Researcher: How does a small helical binder grip a surface made mostly of loops, where nonpolar side chains lie among charges and exposed backbone? The target is a bacterial thioredoxin-dependent peroxiredoxin.

Target: MTLAESLQPGMPAPDFTLPDDTGTDVTLSSLRGRKVILYFYPKDNTSGCTLEAQNFRDRLADFEKLGYAIYGLSRDGVKTHCNFRAKHGLTFPLLSDREETVVKLYDVLKEKTMYGKKCFGIERSTFVIDENGILTHVLRKVNAKTHVDELYALLAG

Starting minibinder: MDYLRGFSPRYRRYFRRFMRRVRKMPRRRKIRARRSLLRYAKFNTGEAREWYLKLAAYLKKQIN

Here is the predicted structure of the unmutated complex.
């Protein structure tokens, strides 16, 4: 599934409005003029998701020097994000998609089997969006451990 | 190249690549791609929305 059947580089990123960890609504289209890294992760306070968030935190200044703002997104609630952000000293916003609208729109909610039952989980993915709201990179199925360093090398290079 | 007259250059460049790829696309994939483009149009406004709609309309004409 490559051409136009799913989001690809060169396409306008679909717009949305979601509350961040402070309860403040963030609208993607309001971020025009700024490059955006929007990363989707399964769940707050799990080992892989915590590692990825900490790696983004540790590299935040590097990404900002390249002109990027970082937004994390999961299905966790605003309060859960607030606590997760505070616990780990995260310095970038976390967006709450409790209604699953954006995870479905970006095609990152995938069927998986858990305890013999079908359920849906977020496939760890990162979308890089330029200052005009256009996708420049679509990175799906990324590895929690190595992704942030690989992303920085890709964008710096 | 008047199909996207008045659109930003990046949208016109993407469409040129899109046309080349669509020629080789099986009918079922064209149908799925059109469905996706219409969905993305719903979540955009202005030029971006119109661009998605134009691409979806182009695919409709290519589906036989």
């Amino acid at each position: 599934m490559t051409l136009a059947e799913s989001l690809q580089p060169g396409m306008p990123a679909p717009d949305f409005t979601l509350p961040d960890d402070t309860g403040t609504d963030v609208t993607l289209s309001s971020l025009r003029g700024r490059k955006v890294i929007l990363y989707f992760y399964p769940k707050d306070n799990t080992s892989g998701c915590t590692l990825e968030a900490q790696n983004f935190r540790d590299r935040l200044a590097d990404f900002e020097k390249l002109g990027y703002a970082i937004y994390g997104l999961s299905r966790d609630g605003v309060k859960t994000h607030c606590n997760f952000r505070a616990k780990h000293g995260l310095t970038f916003p976390l967006l709450s998609d409790r209604e699953e609208t954006v995870v479905k729109l970006y095609d990152v909610l995938k069927e998986k089997t858990m305890y013999g039952k079908k359920c849906f989980g977020i496939e760890r993915s990162t979308f890089v969006i330029d200052e005009n709201g256009i996708l420049t990179h679509v990175l799906r199925k990324v590895n929690a451990k190595t992704h942030v360093d690989e992303l920085y090398a890709l964008l710096a290079g | 190249m008047d199909y996207l007259r008045g659109f930003s250059p990046r949208y016109r460049r993407y469409f040129r690549r899109f046309m080349r790829r669509v020629r080789k696309m099986p009918r079922r994939r064209k149908i799925r791609a059109r469905r996706s483009l219409l969905r993305y149009a719903k979540f955009n406004t202005g030029e971006a929305r119109e661009w998605y709609l134009k691409l979806a309309a182009y695919l409709k004409k290519q589906i036989n």

Modeller: It has to cover the nonpolar patches while giving partners to the polar groups it buries. All structures and binding changes here are computed, not measured. Each design is compared with the reference, the best so far.

Researcher: What do the binder mutations R5A and R10V do?

Modeller: R5, in a loop, has no stable target contact. R10, on helix 1, salt-bridges to target D130 and lies against N132 and I134. Computed binding goes up, making this the reference. A5 stays uninvolved and V10 only grazes N132 and I134, but binder Y11 gains a hydrogen bond to the target's N132 backbone. Helix 1 may settle better, though neither mutation is isolated.

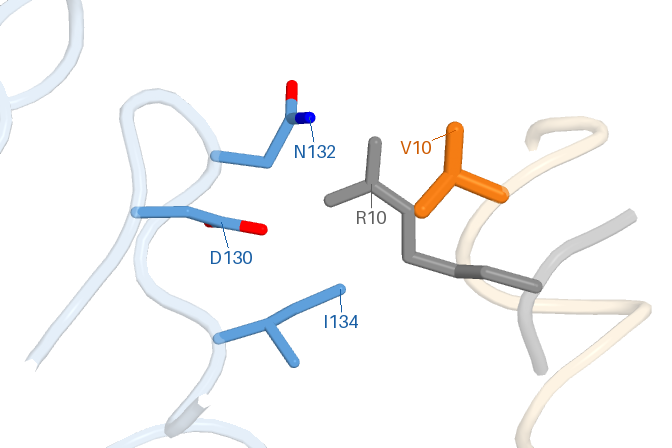
R10V near target D130, N132 and I134, with the old side chain gray, the new one orange and target residues blue. Throughout, dashed lines are the polar contacts of just the one model drawn; the text counts only contacts that most of the models share.

Researcher: And F43N, on helix 2?

Modeller: F43 rests against target T101 and L105. The mutation is strongly disfavored by the calculation, and no reliable pose emerges. A small amide is probably poor cover for that leucine.

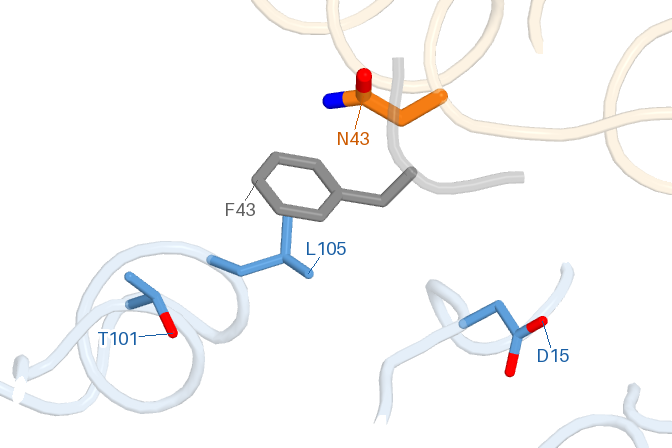
F43N with target D15, T101 and L105.

Researcher: How about F18N with R39K?

Modeller: F18, on helix 1, covers target Q8, G10 and M11. R39, on helix 2, hydrogen-bonds to the target's L105 backbone and pairs with D107. The combination is predicted to be harmless, and the reference stays. N18 brushes G10 and M11, while K39 just leans on L105. The lost contacts seem dispensable, unless the mutations offset each other.

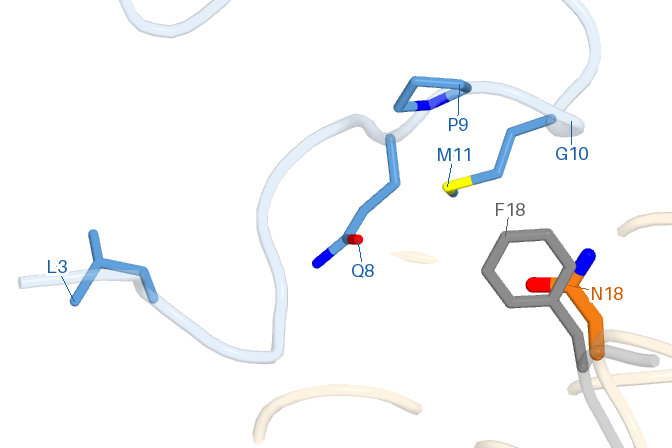
F18N with target L3, Q8, P9, G10 and M11.

Researcher: What does Y52F do on helix 3?

Modeller: Y52 lies on target M11 and P12 and hydrogen-bonds to the P12 backbone. Computed binding drops sharply. F52 touches both residues but cannot make that bond, which suggests the hydroxyl helps position the binder.

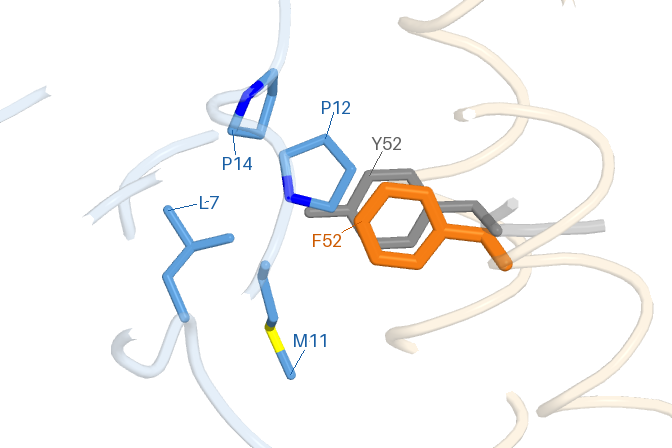
Y52F with target L7, M11, P12 and P14.

Researcher: What about R39Y with N44E?

Modeller: R39 engages target L105 and D107; N44, in the following loop, touches target P14 and bonds to the D15 backbone. This is a much poorer predicted binder, with no trustworthy placement. Glutamate may be repelled by D15, and tyrosine cannot replace the salt bridge; either could contribute.

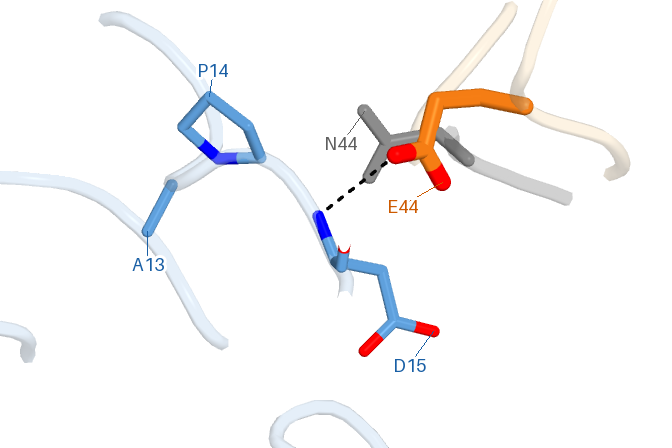
N44E with target A13, P14 and D15.

Researcher: And F43H?

Modeller: It replaces the phenyl ring on target T101 and L105, and underperforms badly in silico. H43 reaches target P14 and L105, with a main-chain hydrogen bond to D15. As with asparagine, the likely trouble is polarity against nonpolar neighbours.

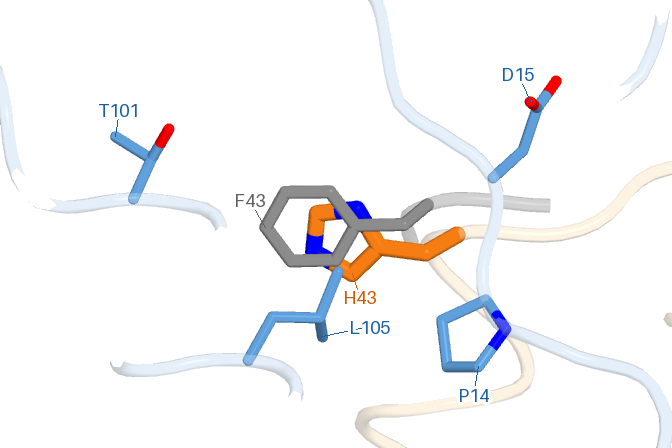
F43H with target P14, D15, T101 and L105.

Researcher: How does A33R with Y52Q fare?

Modeller: A33, on helix 2, sits against target A4 and E5, and Y52 holds M11 and P12. The calculation heavily disfavors the pair and leaves the pose uncertain. Arginine may crowd the alanine's space, while glutamine gives up both ring and hydroxyl.

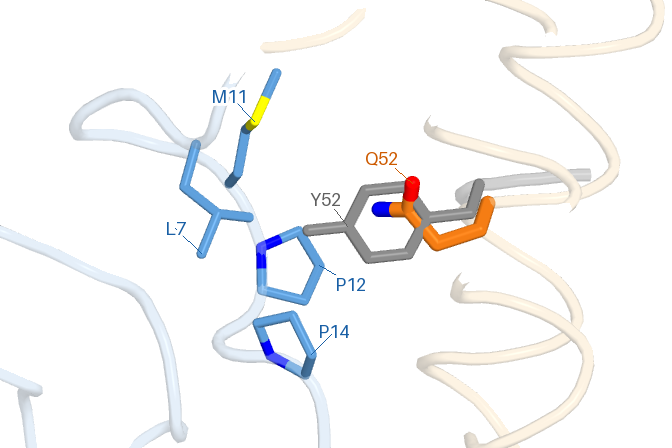
Y52Q, laid onto the reference pose, with target L7, M11, P12 and P14.

Researcher: Suppose S36A accompanies Y52F?

Modeller: S36, on helix 2, hydrogen-bonds to the target's E5 backbone, as Y52 does to P12. Computed binding goes down. Both bonds vanish while the side chains stay in contact. The fall is milder than for Y52F alone, which the contacts don't explain, so this is no evidence that S36 is essential.

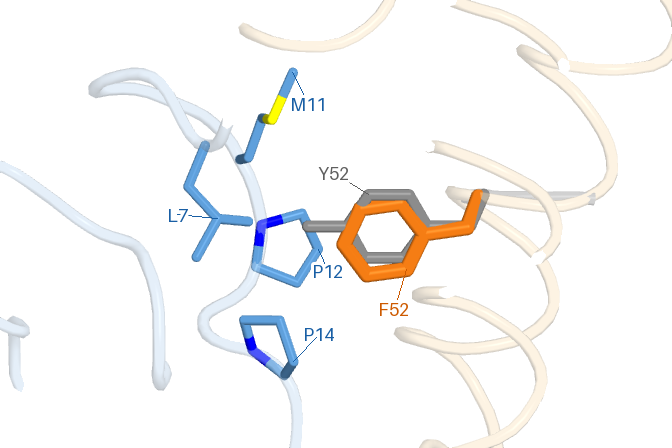
Y52F with target L7, M11, P12 and P14.

Researcher: And Y40F with Y52F?

Modeller: Y40, on helix 2, covers target S6, L7, P14 and L105, bonding to D107 and the L7 backbone; Y52 bonds to target P12. The pair is predicted to be very harmful. Both rings keep their neighbours but lose their hydrogen bonds. Y52F alone does comparable damage, so Y40's share is unclear.

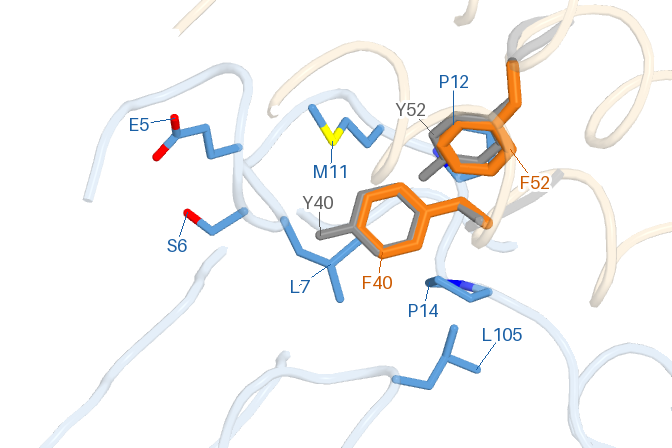
Y40F and Y52F with target E5, S6, L7, M11, P12, P14 and L105.

Researcher: What happens with A33K and F43K?

Modeller: A33 adjoins target A4 and E5, and F43 meets T101 and L105. The design falls far below the reference in silico and finds no dependable pose. Crowding at 33 or charge against the target's leucine could be responsible.

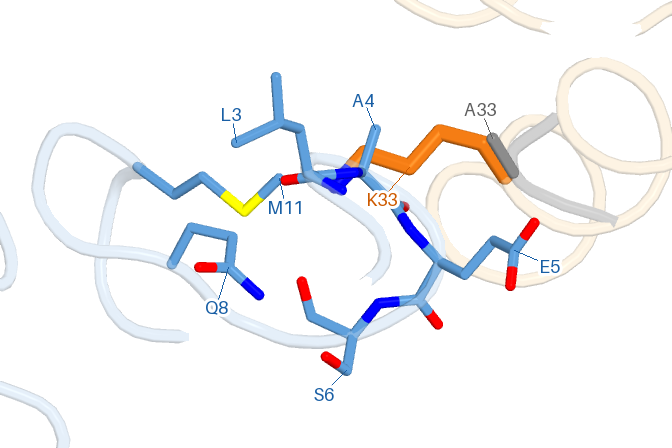
A33K, laid onto the reference pose, with target L3, A4, E5, S6, Q8 and M11.

Researcher: What about L37F, on helix 2?

Modeller: L37 only skims target A4 and M11. The mutant is a poorer predicted binder. F37 contacts both more fully, so perhaps the ring's bulk disturbs the fit nearby.

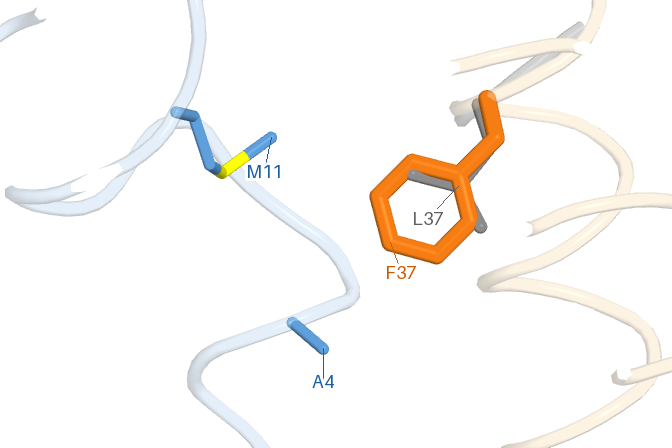
L37F with target A4 and M11.

Researcher: And Y52D?

Modeller: It removes the tyrosine from target M11 and P12. Computed binding plunges, and no convincing pose remains. Aspartate is short, charged and normally unable to donate a hydrogen bond to a backbone carbonyl, probably all liabilities here.

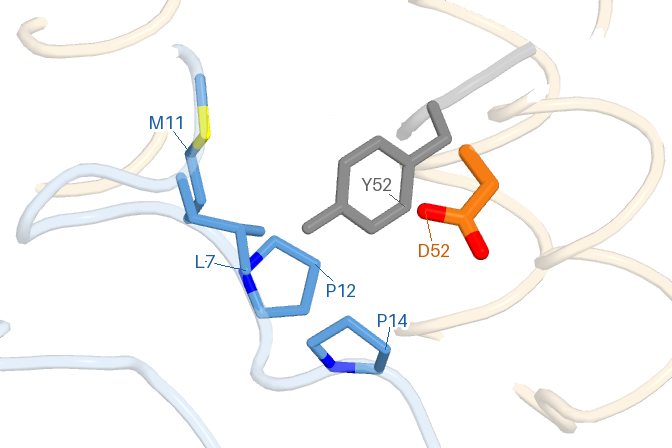
Y52D with target L7, M11, P12 and P14.

Researcher: How does F18M compare?

Modeller: F18 spans target Q8, G10 and M11. Methionine is favored by the calculation, and this becomes the reference. M18 touches just M11, while binder V10 closes on target N132 and binder Y40 reaches M11. A flexible side chain may let its neighbours seat better.

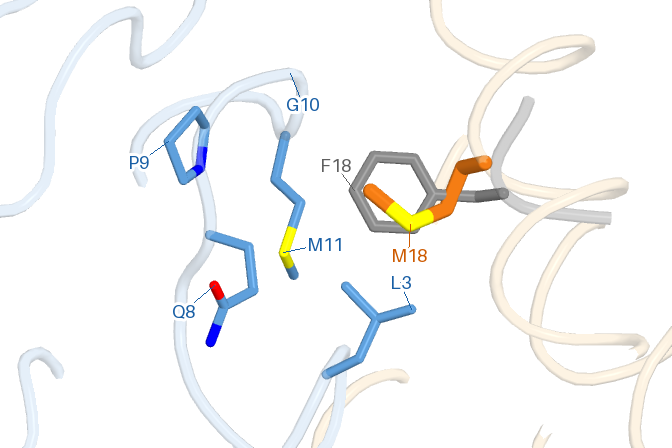
F18M with target L3, Q8, P9, G10 and M11.

Researcher: What does V22F do on helix 1?

Modeller: V22 has only slight contact with target A4. The design underperforms in silico. F22 presses against A4, but binder Y40 and Y52 both lose contact with target M11, as though the ring props the interface open.

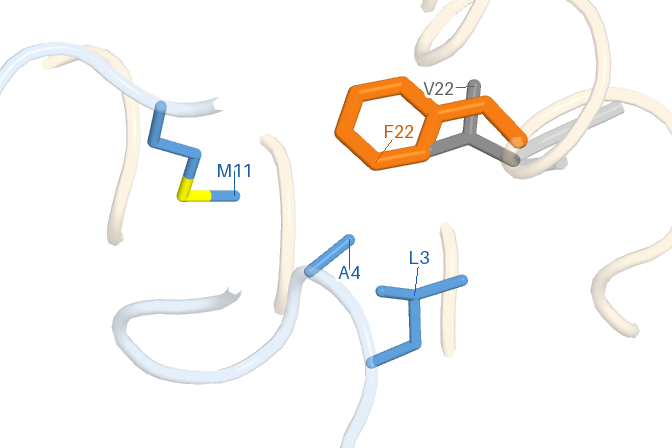
V22F with target L3, A4 and M11.

Researcher: And A48M, on helix 3?

Modeller: A48 rests on target P12. The mutation is predicted to be harmful. M48 extends to target P14 and D15, but binder R32 loses its salt bridge to target E5. The added length may shift the whole binder.

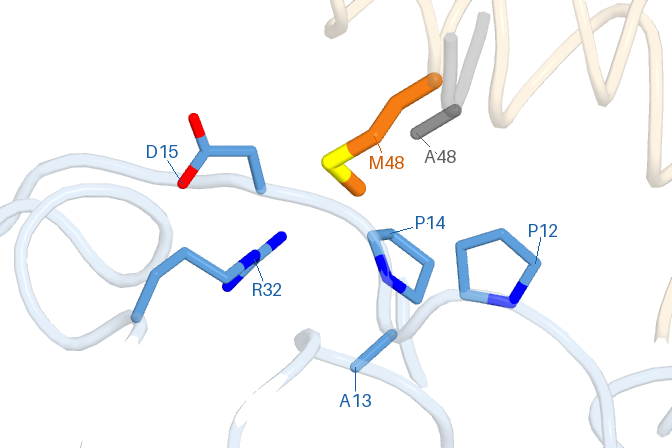
A48M with target P12, A13, P14, D15 and R32.

Researcher: What about Y40F with N44S?

Modeller: Y40 covers target S6, L7, M11, P14 and L105 and bonds to the L7 backbone; N44 bonds to the D15 backbone. Computed binding is about unchanged, so the reference stands. F40 keeps that coverage without the bond, and S44 grazes P14 and D15. Binder F43 gains a main-chain bond to D15, possibly compensating. The hydroxyl at 40 appears less important than the one at 52.

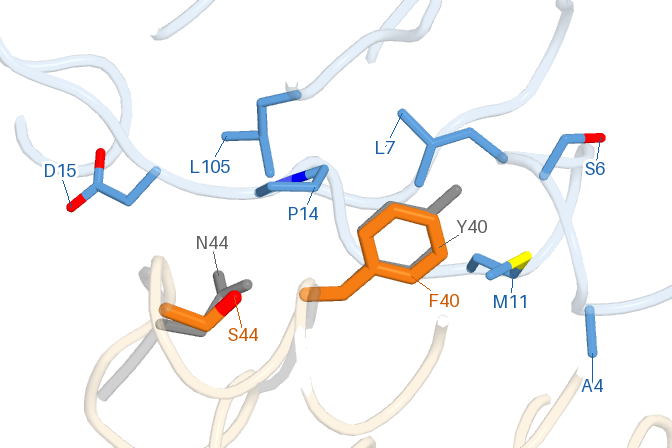
Y40F and N44S with target A4, S6, L7, M11, P14, D15 and L105.

Researcher: And V10T?

Modeller: V10 leans on target N132. The swap is predicted to be neutral and is not kept. T10 lightly touches N132 and I134, suggesting an edge position that accepts either similarly shaped residue.

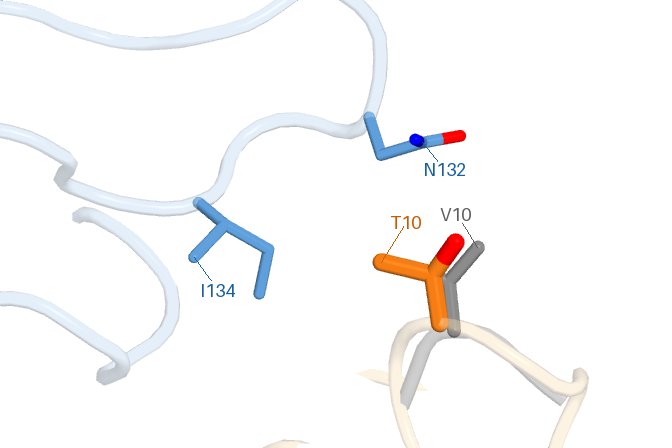
V10T with target N132 and I134.

Researcher: How do M25L and F43V fare together?

Modeller: M25, in the loop after helix 1, touches target L3, and F43 meets T101 and L105. The design outperforms the reference in silico and replaces it. L25 stays on L3, while V43 sits against P14 and L105. Position 43 seems to need nonpolar character more than a ring, though the gain could come from either mutation.

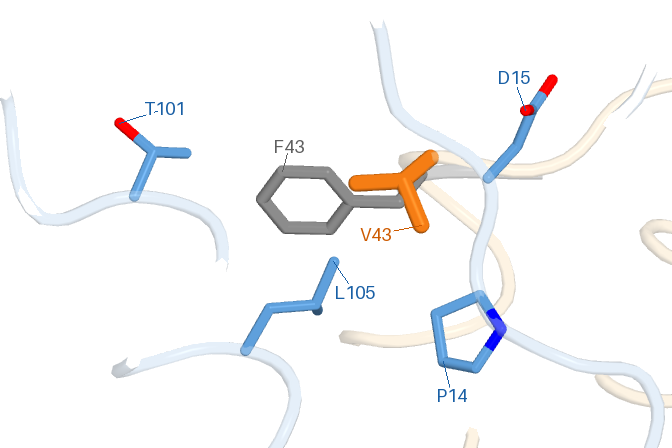
F43V with target P14, D15, T101 and L105.

Researcher: What about R32Q with Y40L?

Modeller: Binder R32, on helix 2, salt-bridges to target E5, and Y40 covers L7, M11, P14 and L105. Computed binding goes down steeply. Q32 merely brushes target A4, L40 keeps only P14, and binder R29 also loses its E5 salt bridge. Lost charge pairing and lost coverage may both matter.

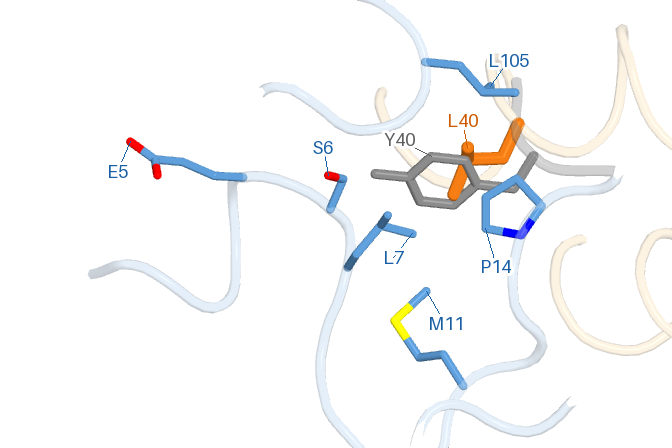
Y40L with target E5, S6, L7, M11, P14 and L105.

Researcher: Which design is best overall?

Modeller: The one carrying R5A, R10V, F18M, M25L and F43V. It is a far better predicted binder than the start, with a confidently modelled interface.

Final sequence: MDYLAGFSPVYRRYFRRMMRRVRKLPRRRKIRARRSLLRYAKVNTGEAREWYLKLAAYLKKQIN

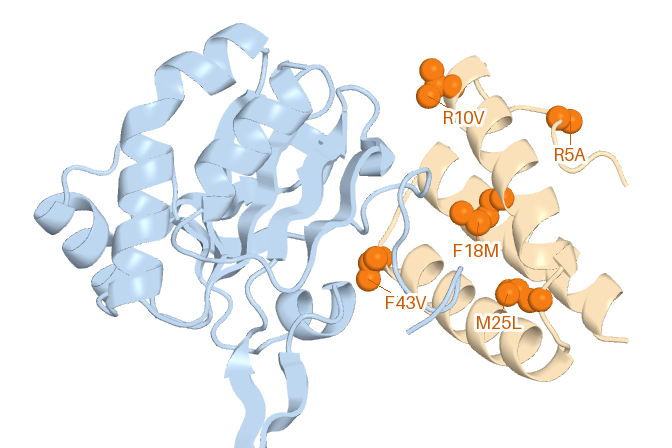
The final complex, target pale blue and binder pale orange, with side chains that differ from the start as orange spheres.

Researcher: So what does this target want from a binder?

Modeller: The predictions favor aromatic cover over its N-terminal loop. The clearest case is binder Y52, whose ring lies on target M11 and P12 and whose hydroxyl reaches the backbone. Binder Y11 and W51 also flank P12, though neither is varied. Position 40 appears to suit a ring, with or without a hydroxyl, and 43 a nonpolar residue against target P14 and L105. Methionine is favored at 18, and valine or threonine serves at 10. The best design also keeps binder R29 and R32 paired with target E5, and S36 and N44 bonded to target backbone, though their separate worth is unresolved.

The calculations argue against replacing Y52, putting polar residues at 43, or adding bulk at 22, 37 and 48. Long cationic residues at 33 and an acid at 44 are suspect too, but appear only alongside other mutations.